Client: My target is a CxxC motif-containing protein from Bacillota, and the site spans a helical surface, a strand and a nearby loop. The binder is a nanobody.

Target sequence: METKNYTCIVCPLSCQIALSIDNDEIIQVTGNTCRRGEEFARNEYKNPVRTLTTVVSLQNSEYRCLPVISDGSISKDKLMECLEFLKNIKVSAPVSGGDVIVEDILSTGVNIIAAKTIK

Starting nanobody: EVQLLESGGGEVQPGGSLRLSCAASGFTVSDYLMSWYRQAPGKQREWVSVIDTEGDTSYAESVKGRFTISRDNAKNTLYLQMSSLRAEDTAVYYCAKYAYTPSGILRAYWGQGTLVTVKP

The two are predicted to dock like this:
């Protein structure tokens, strides 16, 4: 039996949530003040996902980089490969914030979009 | 009219080598960002490698140091040289061409795949 601790980010209370784990199964969740905190901790243990935020090469502009963000959550295990792939992407200005830059990056079902408008 | 035709798959022993080919027609390979993906039975398709128009390459962590992406512009063909093959490399390997839609979205276009089997 082991304990994994998480700080809940769902609400301003920032609850300290403890998961009790036996044979890779969650057998108890404590420390949450709401069900959303329990749900967050269970999901973080089983399937960690993150929003990807980075830059890509920008051409035809005084700026050399374009900030980009994923339009959904990407598995934590895939983030480094997404970053490696994005090193090869070159975008030409002008670009509008929200424009899809790469569709369905690495077959994740998630798009990479421009985080900023650059004329 | 645009076609990507993968070949070179087959059975190989662990530690062995294979070279996959992707013959392209209807476009010039060196004008596009080209990539390899693979899909093992019962798993989601995963990225393997990419080569851009300037010849710069990137690789998935699981294949770095073992696989090399390249192209032969005279034959209009993309290659994946695989070495030190492992059982977990067993998959159908797909060639992909990246092209911009009219609205400027970068989108992948796929070949039919070639099967690589690494027998224990």
């Amino acid at each position: 039996m082991e304990t994994k601790n998480y700080t809940c980010i769902v609400c301003p209370l920032s609850c300290q949530i403890a998961l009790s784990i036996d044979n890779d199964e969650i057998i108890q969740v404590t420390g949450n003040t709401c069900r959303r905190g329990e749900e967050f901790a269970r999901n973080e243990y089983k399937n960690p996902v993150r929003t990807l935020t980075t830059v890509v090469s920008l051409q035809n502009s005084e700026y050399r980089c374009l900030p980009v963000i994923s339009d959904g959550s990407i598995s934590k295990d895939k983030l480094m490969e997404c970053l490696e792939f994005l090193k090869n992407i070159k975008v030409s200005a002008p670009v509008s914030g929200g424009d899809v830059i790469v569709e369905d990056i690495l077959s994740t079902g998630v798009n990479i979009i421009a985080a900023k408008t650059i004329k | 009219e645009v076609q990507l035709l993968e070949s070179g798959g087959g059975e190989v022993q662990p530690g062995g080598s294979l070279r996959l080919s992707c013959a392209a027609s209807g476009f010039t390979v060196s004008d596009y960002l080209m990539s390899w993906y693979r899909q093992a039975p019962g798993k989601q398709r995963e990225w393997v490698s990419v080569i851009d128009t300037e010849g710069d390459t990137s690789y998935a962590e699981s294949v770095k140091g073992r696989f090399t992406i390249s192209r032969d512009n005279a034959k209009n063909t993309l290659y994946l040289q695989m070495s030190s093959l492992r059982a977990e490399d067993t998959a159908v390997y797909y060639c992909a061409k990246y092209a911009y839609t009219p609205s400027g979205i970068l989108r992948a276009y796929w070949g039919q795949g070639t099967l690589v089997t690494v027998k224990p």

Consultant: Numbering runs sequentially along each chain, with no antibody scheme. The target offers helical E81, E84, F85 and N88, strand residues I89 and K90, and a loop including V100 to E103 and L106. Every structure and binding effect here is computed, not measured.

Client: The starting design is the reference until a mutant beats it. In the binder's CDR3, Y98 rests against target F85. Is the Y98→F mutant a weaker or stronger partner?

Consultant: Weaker, the prediction suggests. No reliable pose emerges, so there are no new contacts to read. The swap removes only the hydroxyl, which implies that the ring alone is not enough.

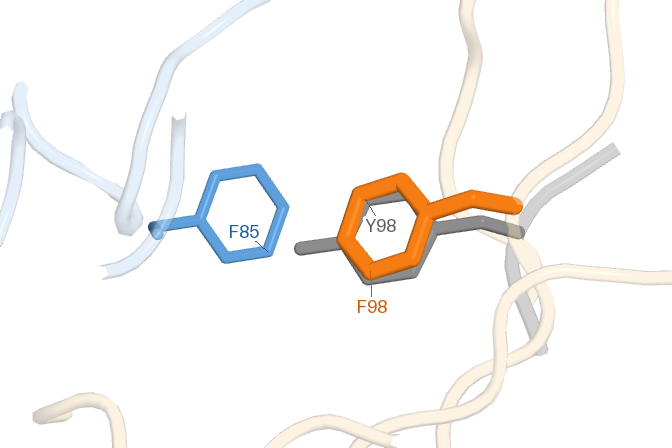
Binder swap Y98→F beside target F85, with the old side chain gray, the new one orange and target residues blue. Dashes in these pictures mark polar contacts in a single prediction; a bond that most other predictions lack is treated as absent in the text.

Client: In CDR1, binder L33 lies against target F85 and N88. Does L33→I make the association less stable?

Consultant: No, predicted stability is about the same, and the reference stays. Isoleucine touches target I89 instead, as does binder L106. One hydrophobic contact seems to substitute for another.

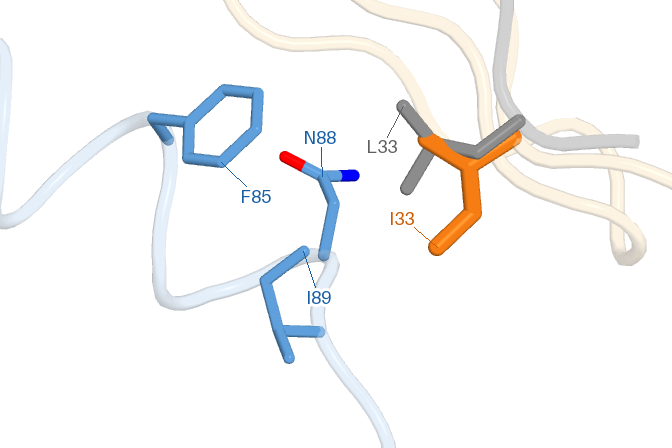
Binder swap L33→I with target F85, N88 and I89.

Client: Binder D52, in CDR2, forms a salt bridge with target K90. Is D52→N worse at binding than the reference?

Consultant: No, it is predicted to be better, and it becomes the reference. Asparagine gives up the salt bridge and settles against target N88. A neutral amide may be easier to bury there than a carboxylate, especially with binder E54 available to pair with target K90.

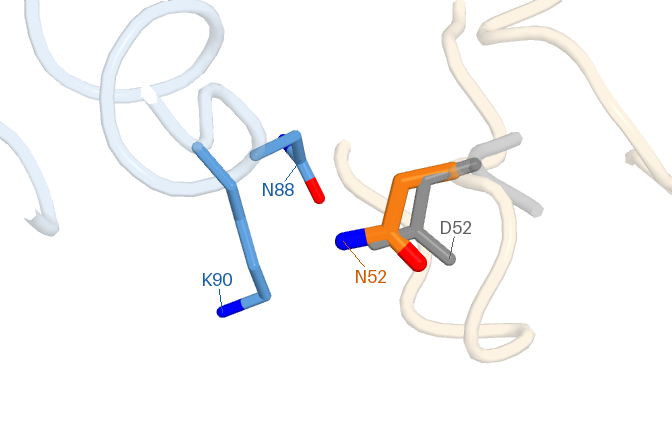
Binder swap D52→N with target N88 and K90.

Client: The binder's own L106, in CDR3, contacts target I89 and V102, and its backbone hydrogen-bonds to those of target I101 and E103. Does L106→D give a weaker or stronger partner?

Consultant: Apparently neither, as modelled, so leucine stays. Aspartate loses those contacts and sits near the like charge of target E103, while binder L33, Y100 and I105 also lose interactions. However, binder K64 gains a salt bridge to target E84, and binder S103 reaches target D99 and the V100 backbone. Those gains may offset the losses.

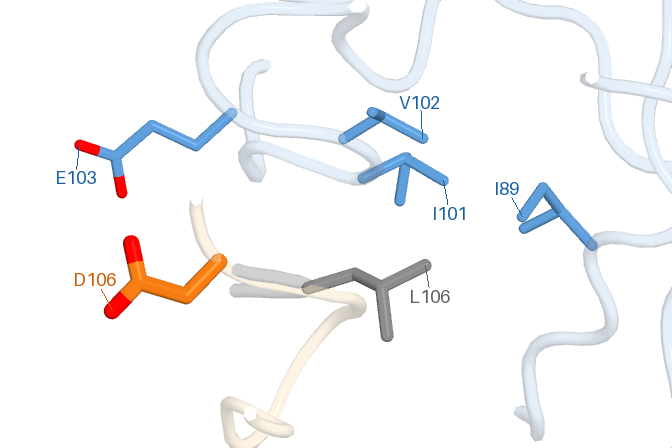
Binder swap L106→D with target I89, I101, V102 and E103.

Client: Next door, binder I105 leans on target V100 and E103. Does I105→N destabilize the complex?

Consultant: No, computed stability hardly changes, and the swap is not kept. Asparagine still touches target V100 and hydrogen-bonds to E103, while binder Y100 loses its bond to the target K90 backbone. The position appears to tolerate a polar side chain.

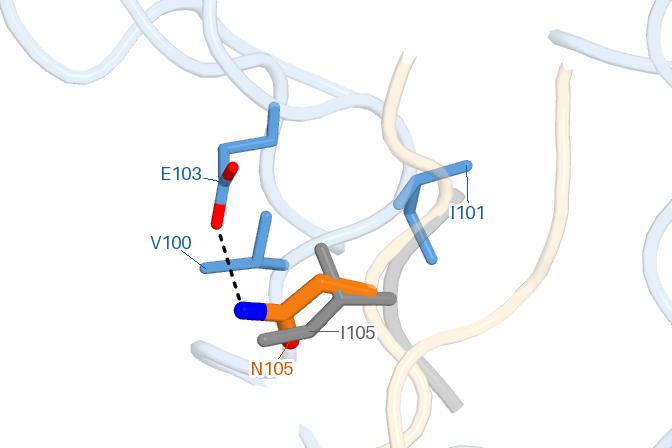
Binder swap I105→N with target V100, I101 and E103.

Client: Binder S58, in CDR2, touches target E84 and hydrogen-bonds to its backbone and to target N88. Is S58→N a worse binder than the reference?

Consultant: Yes, far worse in the prediction. Asparagine preserves the interactions with target E84 but loses the bond to N88. Serine's short hydroxyl probably has just the reach to link these neighboring helical turns.

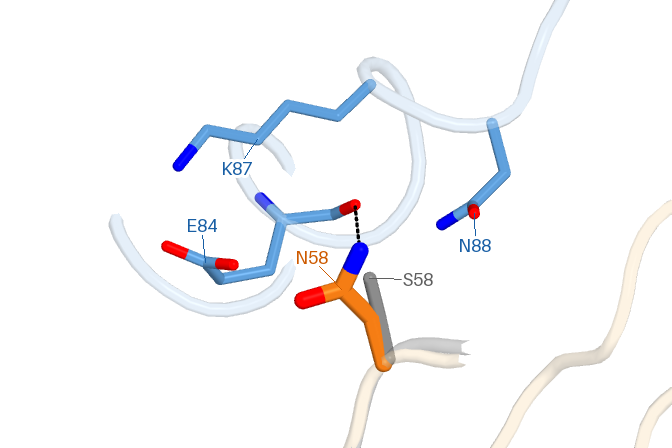
Binder swap S58→N with target E84, K87 and N88.

Client: Back at binder Y98, against target F85, is Y98→W a weaker or stronger partner?

Consultant: Much weaker, by the prediction. The complex cannot be placed with confidence, so any explanation is tentative, but the larger indole may not fit where tyrosine does.

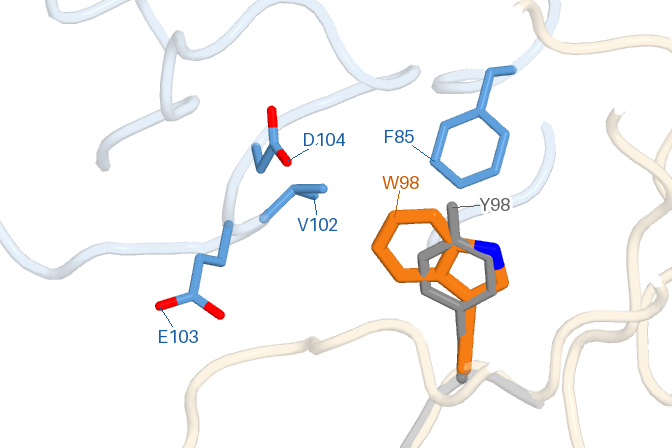
Binder swap Y98→W with target F85, V102, E103 and D104.

Client: And Y98→V, replacing that same ring beside target F85: is the association less stable?

Consultant: Yes, it is expected to be far less stable, again without a trustworthy pose. Valine may be too short to reach target F85. Taken together, these swaps suggest that tyrosine's size and hydroxyl both matter.

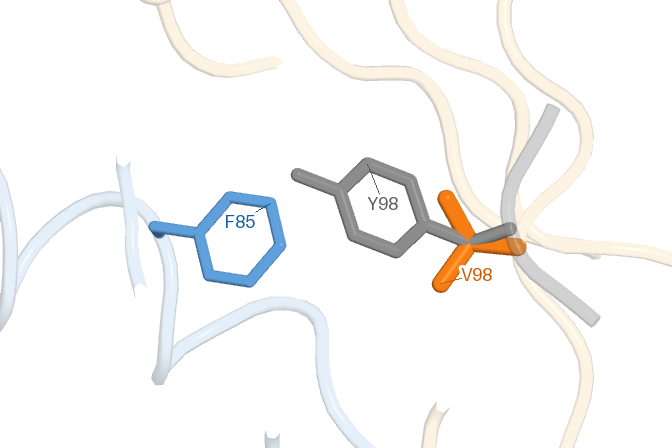
Binder swap Y98→V with target F85.

Client: Binder L106 nestles against target I89 and V102. Is L106→M worse at binding than the reference?

Consultant: Yes, it is modelled as worse. The backbone bonds to target I101 and E103 survive, but the side-chain packing disappears. Flexible, unbranched methionine may fill this space less well, and it shows none of the compensating contacts seen with aspartate.

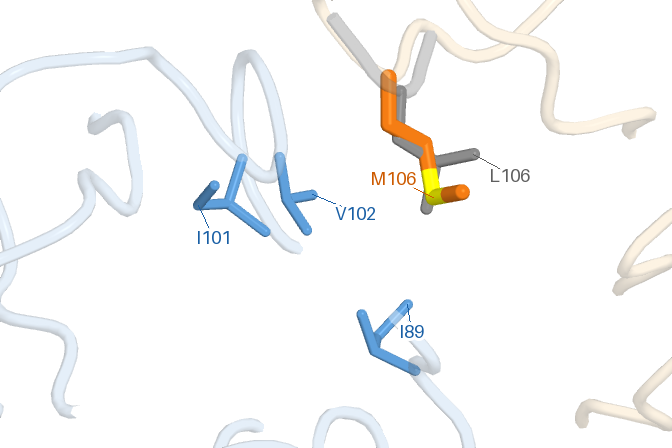
Binder swap L106→M with target I89, I101 and V102.

Client: Binder I105 still meets target V100 and E103. Is the I105→T mutant a weaker or stronger partner?

Consultant: Stronger, it appears from the model, so the reference now carries D52→N/I105→T. Threonine retains that packing and adds a hydrogen bond to the target V100 backbone. It likely benefits from combining isoleucine's branched shape with a well-placed hydroxyl.

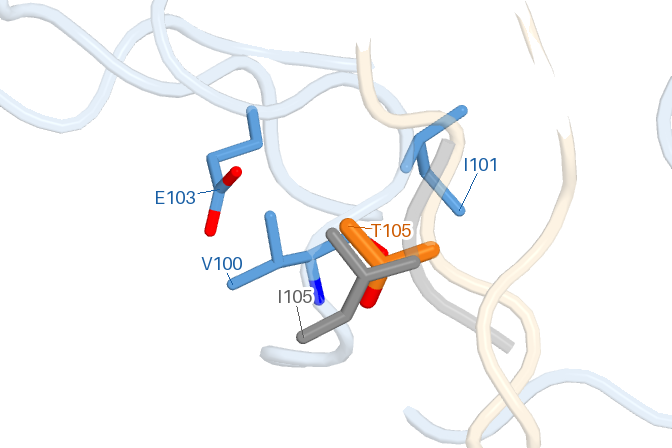
Binder swap I105→T with target V100, I101 and E103.

Client: In this reference, binder L33 contacts target F85, N88 and I89. Does L33→K make the association less stable?

Consultant: Yes, predicted stability falls sharply. Lysine touches target F85 and bonds to its backbone, but loses the other packing. The pose shifts, and binder S58 loses its bond to target N88. Accommodating a charge in this largely hydrophobic patch probably disturbs its surroundings.

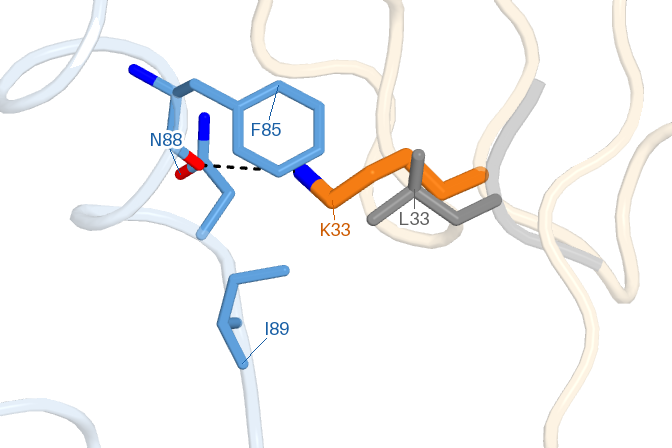
Binder swap L33→K with target F85, N88 and I89.

Client: L33→E puts the opposite charge where leucine meets those same target residues. Is it worse at binding than the reference?

Consultant: Yes, it is computed to be far worse, with no dependable pose to inspect. Since isoleucine is tolerated and neither charge is, the position seems to need a nonpolar side chain.

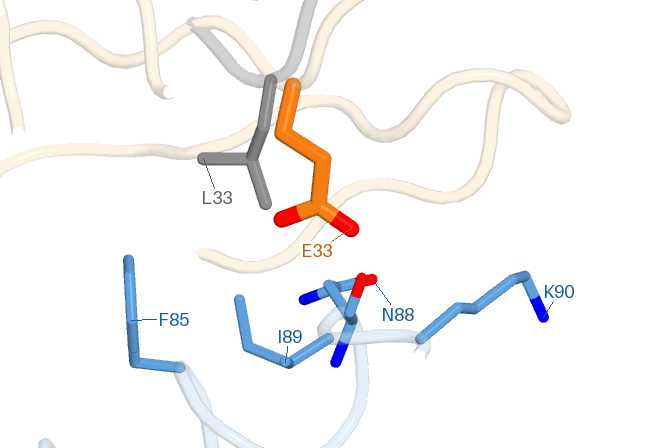
Binder swap L33→E with target F85, N88, I89 and K90.

Client: Binder T57, in CDR2, only grazes target N88. Does T57→R make a weaker or stronger partner?

Consultant: Neither, going by the prediction, so threonine stays. Arginine makes equally slight contact with target N88. This side chain probably lies too far toward the edge to contribute much.

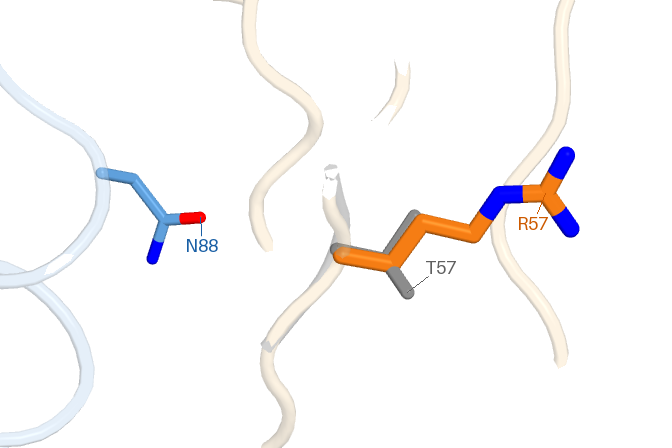
Binder swap T57→R with target N88.

Client: What about L106→K, where the binder's leucine sits against target I89 and V102? Is the complex less stable?

Consultant: Yes, much less stable as modelled. Lysine keeps the backbone pairing and the contact with target I89, and bonds to the K90 backbone, but loses V102. Binder E54 gains packing against target K90, while binder L33 loses target I89 and binder T105 loses target E103. Lost packing and a positive charge near target K90 may outweigh the gains.

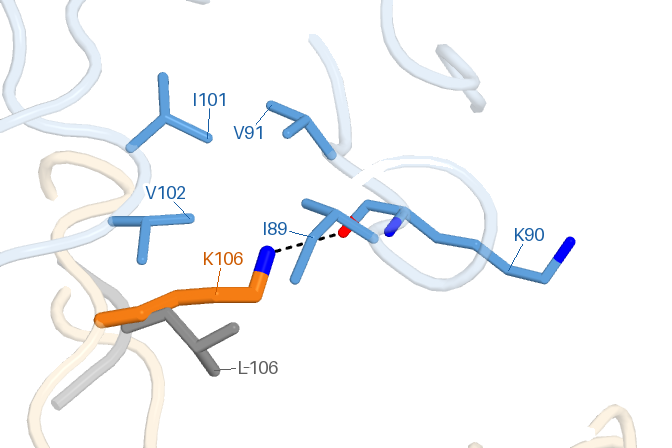
Binder swap L106→K with target I89, K90, V91, I101 and V102.

Client: Binder Y100, in CDR3, hydrogen-bonds to the target K90 backbone. Is Y100→F worse at binding than the reference?

Consultant: No, predicted binding is better, and the swap joins the reference. Phenylalanine lacks that bond and only brushes target K90 and I101, so the contacts do not explain the gain. Possibly the hydroxyl costs more to remove from water than its bond repays.

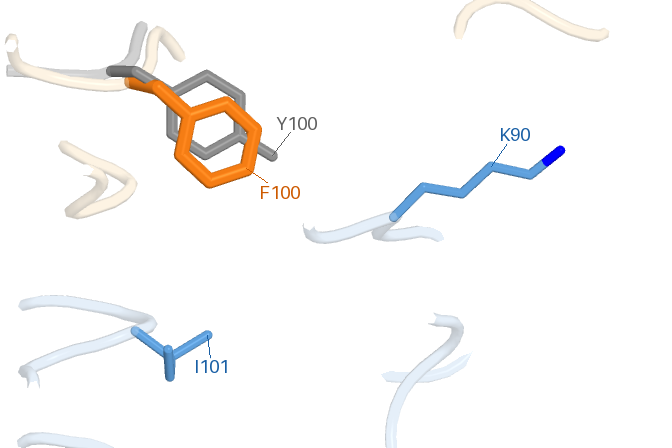
Binder swap Y100→F with target K90 and I101.

Client: Binder T105 touches target V100 and E103 and bonds to the V100 backbone. Is T105→W a weaker or stronger partner?

Consultant: Far weaker, the model indicates. Tryptophan still contacts those residues but loses the hydrogen bond. Isoleucine and asparagine lack that particular bond too, so bulk may well add to the penalty.

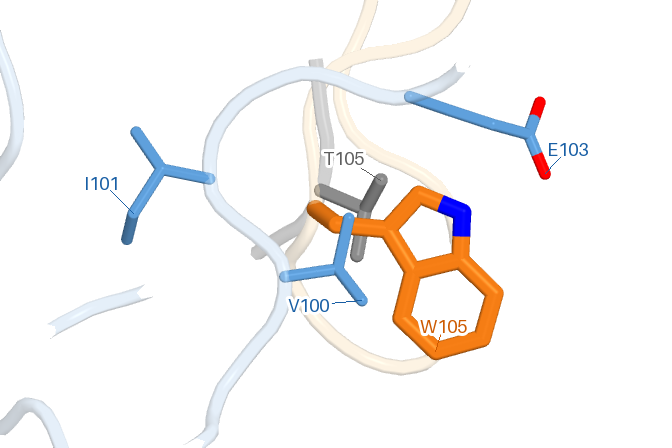
Binder swap T105→W with target V100, I101 and E103.

Client: Binder S58 links the target's E84 backbone with N88. Does S58→R make the association less stable?

Consultant: Yes, it is predicted to be far less stable. Arginine lies against target E84 and forms a salt bridge with it, but serine's hydrogen bonds are gone. As with asparagine, the bond to target N88 is lost, and a charge pair apparently cannot replace serine's close fit.

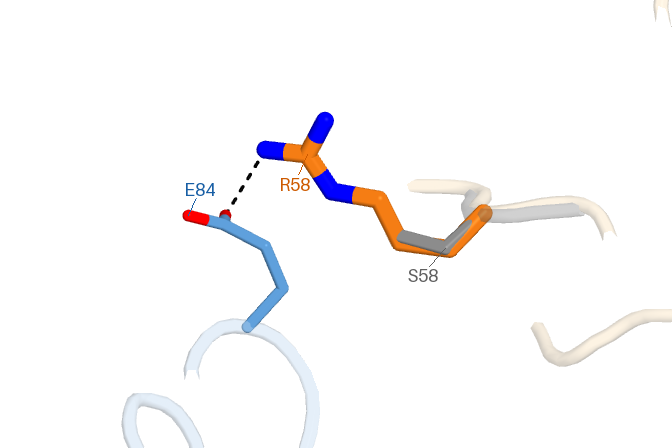
Binder swap S58→R with target E84, the old binder laid onto the new pose.

Client: Which design ranks highest overall?

Consultant: The D52→N/Y100→F/I105→T mutant, which is predicted to bind far better than the start and has a confidently modelled interface.

Its sequence: EVQLLESGGGEVQPGGSLRLSCAASGFTVSDYLMSWYRQAPGKQREWVSVINTEGDTSYAESVKGRFTISRDNAKNTLYLQMSSLRAEDTAVYYCAKYAFTPSGTLRAYWGQGTLVTVKP

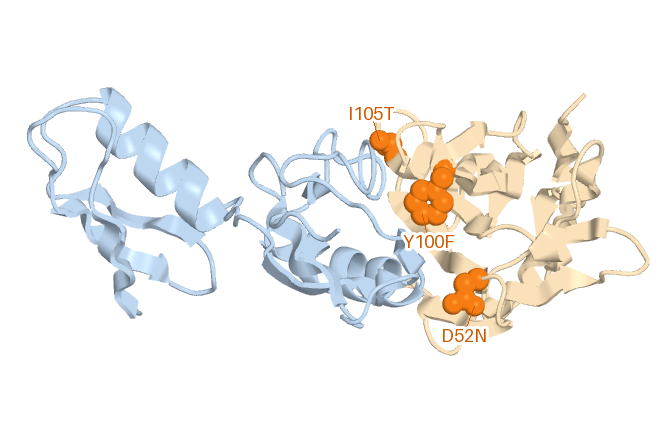
The whole final complex, target pale blue and binder pale orange, with the side chains of D52→N/Y100→F/I105→T as orange spheres.

Client: So what does this target want from a binder?

Consultant: The predictions favor hydrophobic cover for target F85, supplied by binder L33, W47, V50 and Y98. Position 33 suits leucine or isoleucine, while 98 prefers tyrosine to every alternative tried. Around target N88, they favor compact, neutral polar groups: binder S58 linking it to target E84, and binder N52, which bonds to the N88 backbone in the final model.

Along the target loop, they favor a small hydroxyl-bearing residue at binder 105 and leucine at binder 106, with its backbone paired to target I101 and E103, although aspartate ties there with rearranged contacts. Phenylalanine is preferred to tyrosine at binder 100. Salt bridges from binder E54 to target K90 and from binder R107 to target E103 remain, though no swap tests them.

In the binder, the predictions argue against charge at 33, larger side chains at 58, replacing Y98, great bulk at 105, and lysine or methionine at 106. An added hydrogen bond or salt bridge is no assurance of better predicted binding when it displaces contacts that already fit.